# A helical minibinder against a RelE/ParE family toxin

The target was a type II toxin-antitoxin system RelE/ParE family toxin from Microbacterium, and the sequence used may be just one domain of it.

Target sequence: MTKKWVRTRTTAETELQSAIAYYLDEGAADAALGLVDEFEAALDAIGSHPTIGSPRLEIELGIPGVRVFALRTYPYVIIYFDTPEFVDVRHVLHSSRDIPNRLAD

Starting design: SRAAIRFALELHRRLRRRGRARSGGKPSPPMRLVIGILKEATGNAAEVDAVADNPDELERYMERLLQ

Folding the sequences together gives this model.
């Protein structure tokens, strides 16, 4: 099985850190650990199957290669680009956020 | 916050037990998360950076903060 290298941008890492901080502020340390586990599993799945994420934003916005992977347990999505050489993880956003606006920059 | 430091310590220990603290001679993505959480929680990036490269020193640093 060939697995693509997955790069996580600093912006995505900071956004994940903010999501974890949210759960810690709520007193939900077990949920914060679960989020880390599910995020790592999601990146492994994306590296193994880069087309697993939804192409809806590519279709909707015309941005080539963009895909959306929704976490199962947490209201967060991973925004990544499937490039020929690697997977480029750009954002980790709460599902309620205005995703098209975040991608415009 | 003490909750964030406790979380960072737990994640750090977990990564060490699994041999996942480093990848390609650099801190792994989840270890970067440990470091980032700790910098935010302490407000002292320089102090964290001074111990970040030595797993035993980093662990002792976090344990001391929780005493």
């Amino acid at each position: 099985m060939t697995k693509k290298w997955v790069r996580t941008r600093t912006t995505a890492e900071t956004e994940l850190q903010s999501a974890i901080a949210y759960y810690l502020d709520e007193g939900a340390a077990d949920a914060a650990l679960g989020l880390v586990d599910e995020f790592e599993a999601a990146l492994d799945a994306i590296g193994s199957h880069p087309t697993i994420g939804s192409p809806r934003l590519e279709i909707e916005l015309g941005i080539p290669g963009v895909r959306v992977f929704a976490l199962r347990t947490y209201p967060y999505v991973i925004i990544y680009f499937d490039t020929p050489e690697f997977v480029d993880v750009r954002h980790v956003l709460h599902s309620s956020r205005d995703i098209p606006n975040r991608l415009a920059d | 916050s003490r909750a964030a430091i406790r979380f960072a310590l737990e994640l750090h220990r977990r990564l060490r037990r699994r041999g996942r603290a480093r990848s390609g001679g650099k801190p792994s993505p989840p270890m970067r998360l440990v470091i980032g959480i700790l910098k935010e929680a302490t407000g002292n990036a320089a102090e964290v950076d001074a111990v970040a490269d030595n797993p035993d020193e980093l662990e002792r640093y976090m344990e001391r903060l929780l005493q």

The 67-residue binder began with two helices and the loop between them lying against a helical face of the toxin. On the binder's first helix, F7 packed against target I20, L24, A32 and L33, E10 touched target L33, L11 rested on target V36, and R14 formed a salt bridge with target D37. From the loop, R20 paired with target E40.

On the second helix, binder P30 lay against target E40, and R32 made a salt bridge with target E13. Binder L33 and I37 packed on target Q17, which also hydrogen-bonded to the backbone of binder G36.

The structures were computed, and every effect on binding came from a prediction model's assessment of the interface, not from experiment. Each candidate was built on the best design so far, the baseline, and compared with it.

## The hydrophobic patch and the loop

The first candidate carried F7→I, replacing the binder ring that lay across target I20, L24, A32 and L33. Introduced into this binder, it was a large setback for predicted binding. The model could no longer place the binder with confidence. Isoleucine is hydrophobic too, but it is smaller and branches close to the backbone, so it probably could not cover the patch as a flat ring did.

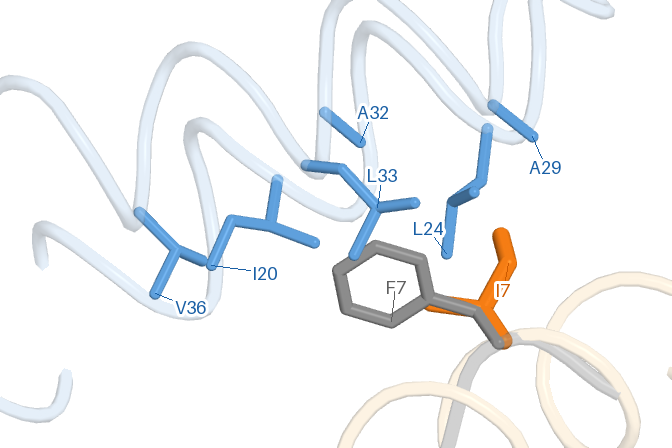
Binder F7→I laid onto the earlier pose, with the old side chain gray, the new one orange, and target I20, L24, A29, A32, L33 and V36 blue. In every panel, a dashed line is a polar contact in that particular model; the text follows the consensus of the predictions, so the two can differ.

The next paired F7→Y, over the same patch, with R20→K, at the loop residue that bridged to target E40. Per the model, binding moved sharply downward, again without a reliable pose. Tyrosine may have pushed a hydroxyl into nonpolar surroundings, and lysine offers fewer hydrogen-bonding arrangements than arginine, but the two effects could not be separated. The starting design remained the baseline.

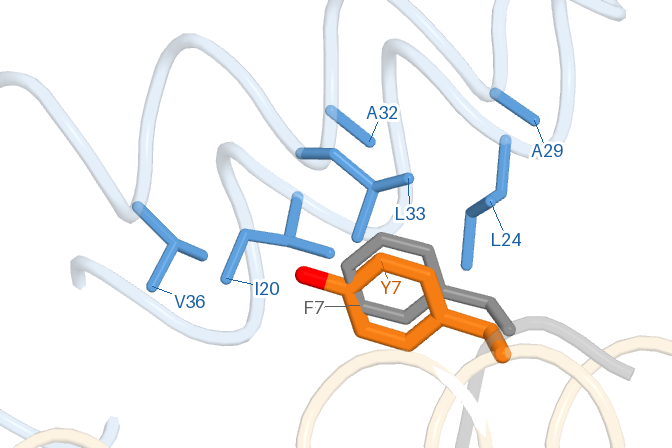
Binder F7→Y beside target I20, L24, A29, A32, L33 and V36.

## Around target Q17

R6→E and I37→V were tried together. Binder R6, on the first helix, had no persistent contact with the toxin, while I37 packed on target Q17. With both in place, predicted binding rose, and this became the baseline. E6 still made no lasting contact and V37 still packed on Q17, so the contacts did not explain the gain, and neither mutation could be credited alone.

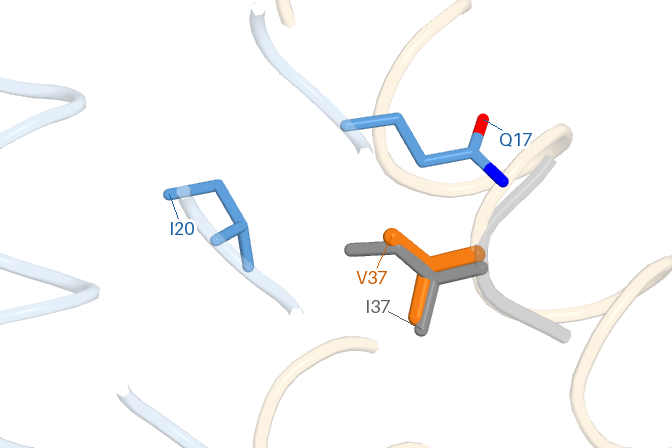
Binder I37→V with target Q17 and I20.

G36→A added a methyl group to the second helix, where the binder's backbone hydrogen-bonded to target Q17. The model rated it an improvement, and it was carried forward. A36 kept the hydrogen bond, although binder L33 lost its packing on target I20, and V37 its packing on Q17. Alanine favors a helix much more than glycine does, so the gain may have come from steadying the backbone that Q17 bound.

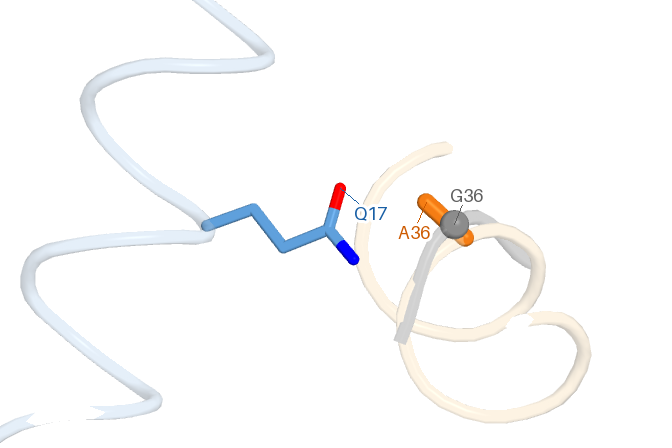
Binder G36→A next to target Q17.

## Along the two binder helices

R14→L removed a first-helix arginine that packed on target L33 and formed a salt bridge with target D37. Computed binding moved far below the baseline. L14 packed on target A29 and L33, but the binder shifted. Its F7 left target A32, L33 and V36 and met Q17, while its E10 reached target L24 and came close to the like-charged D25. The salt bridge had probably helped hold the helix in register, which hydrophobic contact alone could not do.

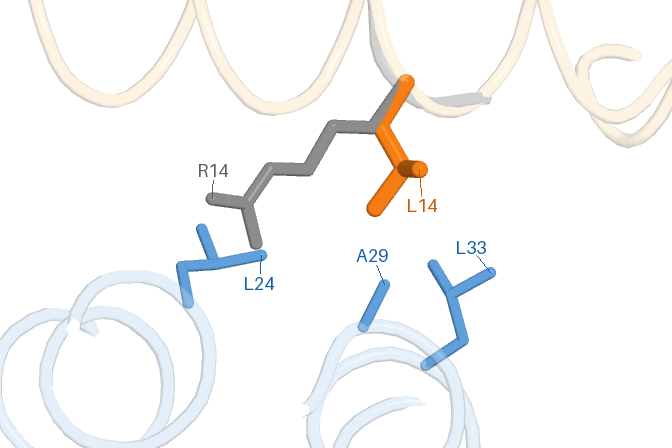
Binder R14→L with target L24, A29 and L33, the old binder laid onto the new pose.

E40→P changed the binder's own E40, a second-helix residue that only grazed target Q17. With proline there, predicted binding fell. P40 made no consistent contact, though binder L33 regained target I20 and A36 now packed on Q17. Proline lacks the amide hydrogen that a helix needs, and distortion a turn away from A36 may have outweighed the added packing.

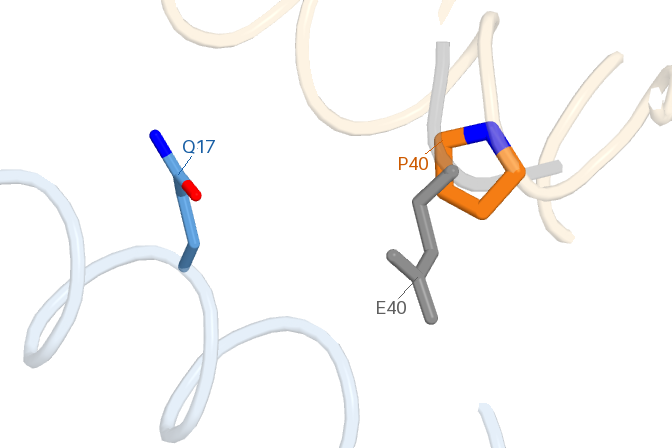
Binder E40→P near target Q17.

F7→L returned to the binder's phenylalanine, which in this baseline touched target V36 as well as I20, L24, A32 and L33. The mutation was a major setback in the prediction, and no trustworthy pose emerged. Leucine suits a helix better than isoleucine does, which suggested that both lacked the same thing: the ring's size and shape.

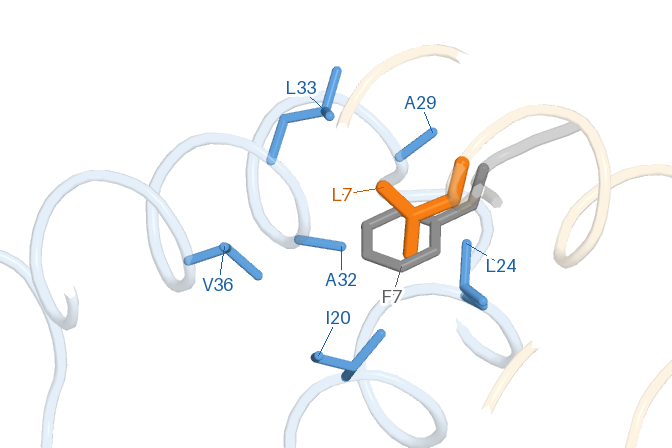
Binder F7→L among target I20, L24, A29, A32, L33 and V36.

P30→A replaced a proline near the start of the binder's second helix that lay against target E40. Modelled binding moved upward, and the candidate became the baseline. A30 kept that contact, while binder P29 now packed on target T8, and R32 gained a hydrogen bond to T8 and packing against target E13. Removing the second of two consecutive prolines plausibly let this end of the helix settle closer to the toxin.

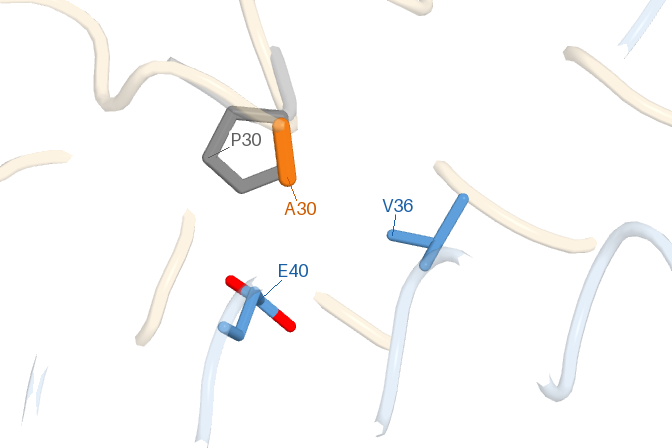
Binder P30→A with target V36 and E40.

A36→D put a carboxylate on the binder residue whose backbone bonded to target Q17. With it in place, computed binding fell. The hydrogen bond survived, but D36 sat close to target E13. Repulsion between the acids was the likely cost, and aspartate, like the original glycine, is a poorer helix former than alanine.

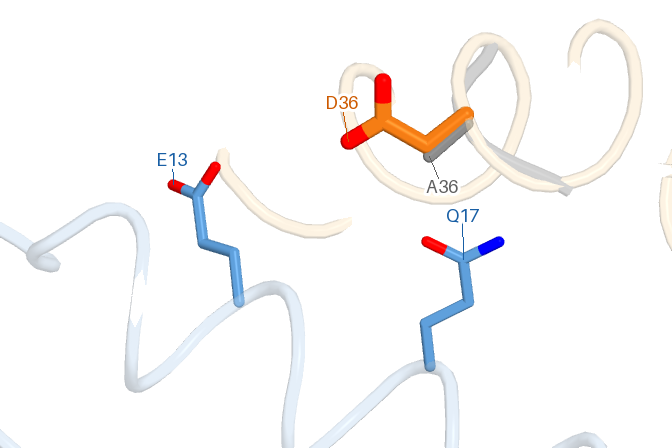
Binder A36→D with target E13 and Q17.

F7→Y was then combined with R18→N on the first helix. Binder F7 covered the hydrophobic patch, and R18 formed a salt bridge with target D37 in this baseline. The pair was a severe setback for predicted binding and left the pose uncertain. Asparagine is short and neutral, so it could not have reproduced the salt bridge. Tyrosine had now appeared in two poorly rated candidates, which cast suspicion on it without isolating its effect.

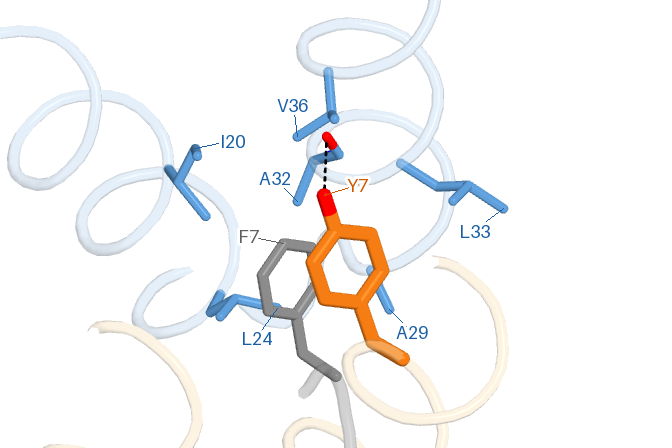
Binder F7→Y shown with target I20, L24, A29, A32, L33 and V36.

## The edges of the interface

P29→V altered the binder proline that packed on target T8 and L43 at the start of the second helix. Per the model, binding moved neither up nor down to any clear degree, and the baseline was kept. V29 packed on target F39 instead, while binder R32 lost its hydrogen bond to T8 and its packing on target E13. The new hydrophobic contact may have roughly offset those losses.

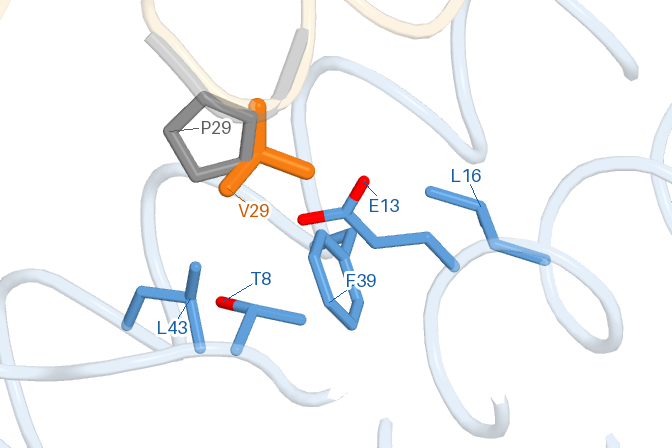
Binder P29→V with target T8, E13, L16, F39 and L43.

A4→S added a hydroxyl early in the binder's first helix, where alanine just brushed target L24. Predicted binding stayed about level, and the mutation was not kept. Serine touched L24 just as lightly, so the position was probably too peripheral for so small a change to matter.

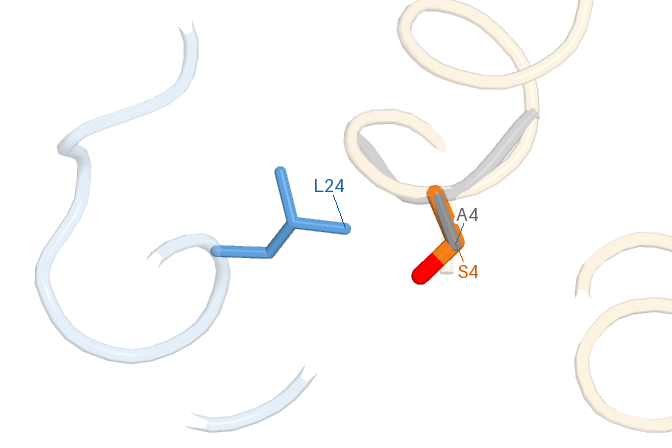
Binder A4→S near target L24.

## Facing target E40 and E13

L15→A and A30→F came together. Binder L15, on the first helix, made only glancing contact with target E40, and A30 packed against that same residue. In the model, the combination was a large setback. A15 no longer held any contact, F30 spread over target V36, F39 and E40, and binder R18 gained a salt bridge to E40. However, the binder's R32 lost its hydrogen bond to target T8, its L33 left target L16, and its A36 lost the backbone bond to target Q17. The bulky ring may have levered the second helix out of position, though losing the leucine could also have contributed.

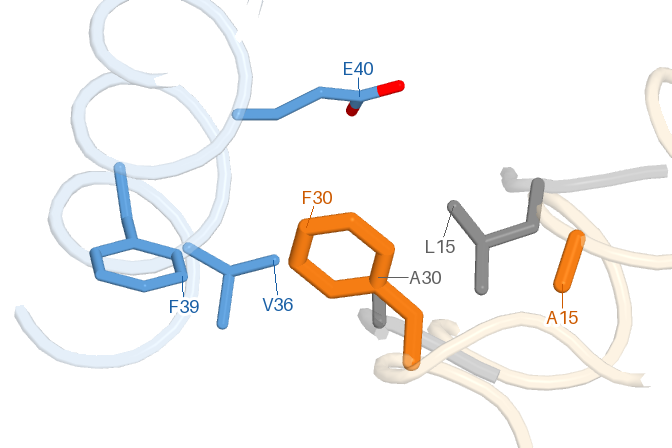
Binder A30→F and L15→A with target V36, F39 and E40.

R32→Q neutralized the binder arginine that hydrogen-bonded to target T8 and both packed against and formed a salt bridge with target E13. Predicted binding moved steeply downward. Q32 hardly reached E13, and binder A36 exchanged its backbone hydrogen bond to target Q17 for simple packing. Since the T8 bond had been lost at no clear net cost with P29→V, the salt bridge was probably the more important loss.

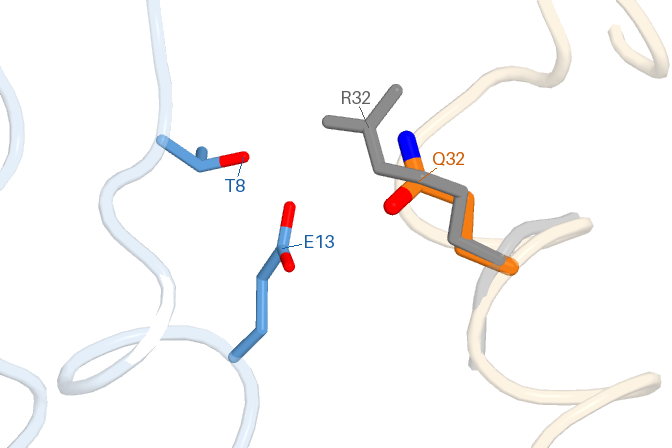
Binder R32→Q with target T8 and E13.

## The first helix over the hydrophobic patch

F7→L was paired with R18→K, changing both the binder ring on target I20, L24, A32 and L33 and the arginine bridging to target D37. With these in place, computed binding fell a long way, and the model found no convincing placement. F7→L alone had done the same on an earlier baseline, so this said little about whether lysine could serve at position 18.

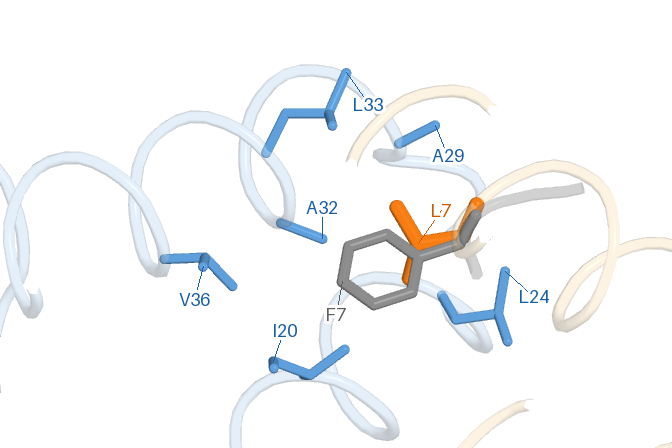
Binder F7→L against target I20, L24, A29, A32, L33 and V36.

F7→S put a small polar side chain in place of the binder ring covering that patch. It was a large setback for modelled binding. The binder shifted, with S7 packing on target L24 and hydrogen-bonding to its backbone. Binder E10 moved from target L33 to A29, L11 moved from target V36 to L24 and L33, and R20 lost a salt bridge to target D44. The helix appeared to have slid to cover the vacated surface, and the new hydrogen bond evidently did not make up for the ring.

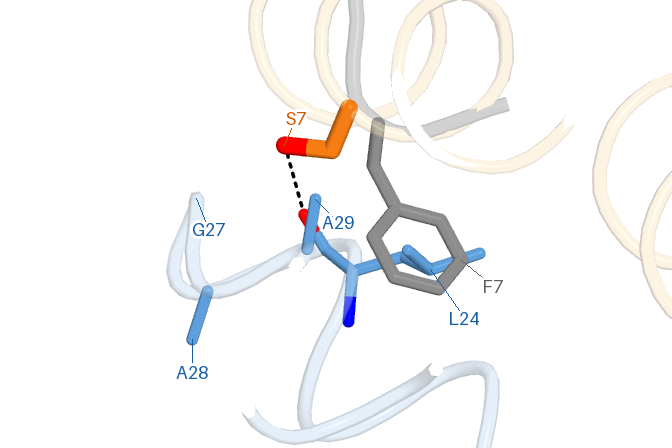
Binder F7→S with target L24, G27, A28 and A29, the old binder laid onto the new pose.

## The resulting design and what the toxin favors

The best design was the baseline established by P30→A, which also carried R6→E, I37→V and G36→A. Its predicted binding was far better than that of the start, and its interface was modelled with confidence.

Final design: SRAAIEFALELHRRLRRRGRARSGGKPSPAMRLVIAVLKEATGNAAEVDAVADNPDELERYMERLLQ

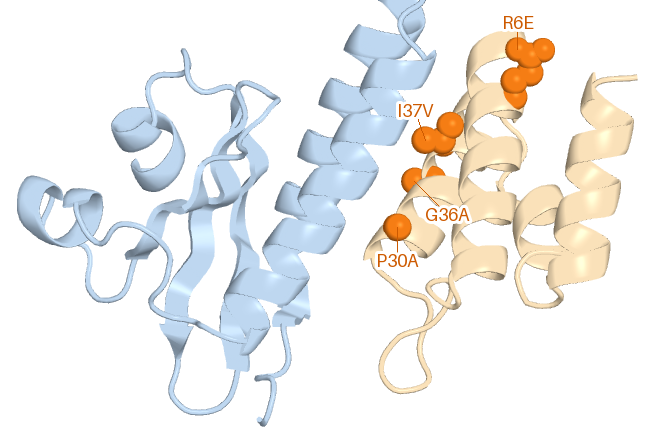
The whole final complex, with the target pale blue, the binder pale orange and the side chains that differ from the start as orange spheres.

The predictions favored phenylalanine at binder position 7, covering target I20, L24, A32 and L33. Around it, binder L11 packed on target V36 and binder L33 on target L16, Q17 and I20, though neither leucine was varied.

The toxin's acidic residues called for long, positively charged partners. The clearest evidence was for binder R32, paired with target E13, and for R14, which bridged to target D37 earlier on and packed on target L33 in the final model. There, binder R18 bridged to D37, and R20 to target E40 and D44, but these two were only ever changed alongside F7.

On the second helix, the predictions favored small, helix-forming alanines at binder positions 30 and 36, with the backbone of 36 bonded to target Q17. Position 29 accepted proline or valine, and position 4 alanine or serine. The changes to avoid, by these predictions, were a smaller side chain at 7, loss of the arginine at 14 or 32, an acid at 36 near target E13, and a proline at binder position 40. Tyrosine at 7 and a bulky ring at 30 also looked unfavorable, although neither was tested alone.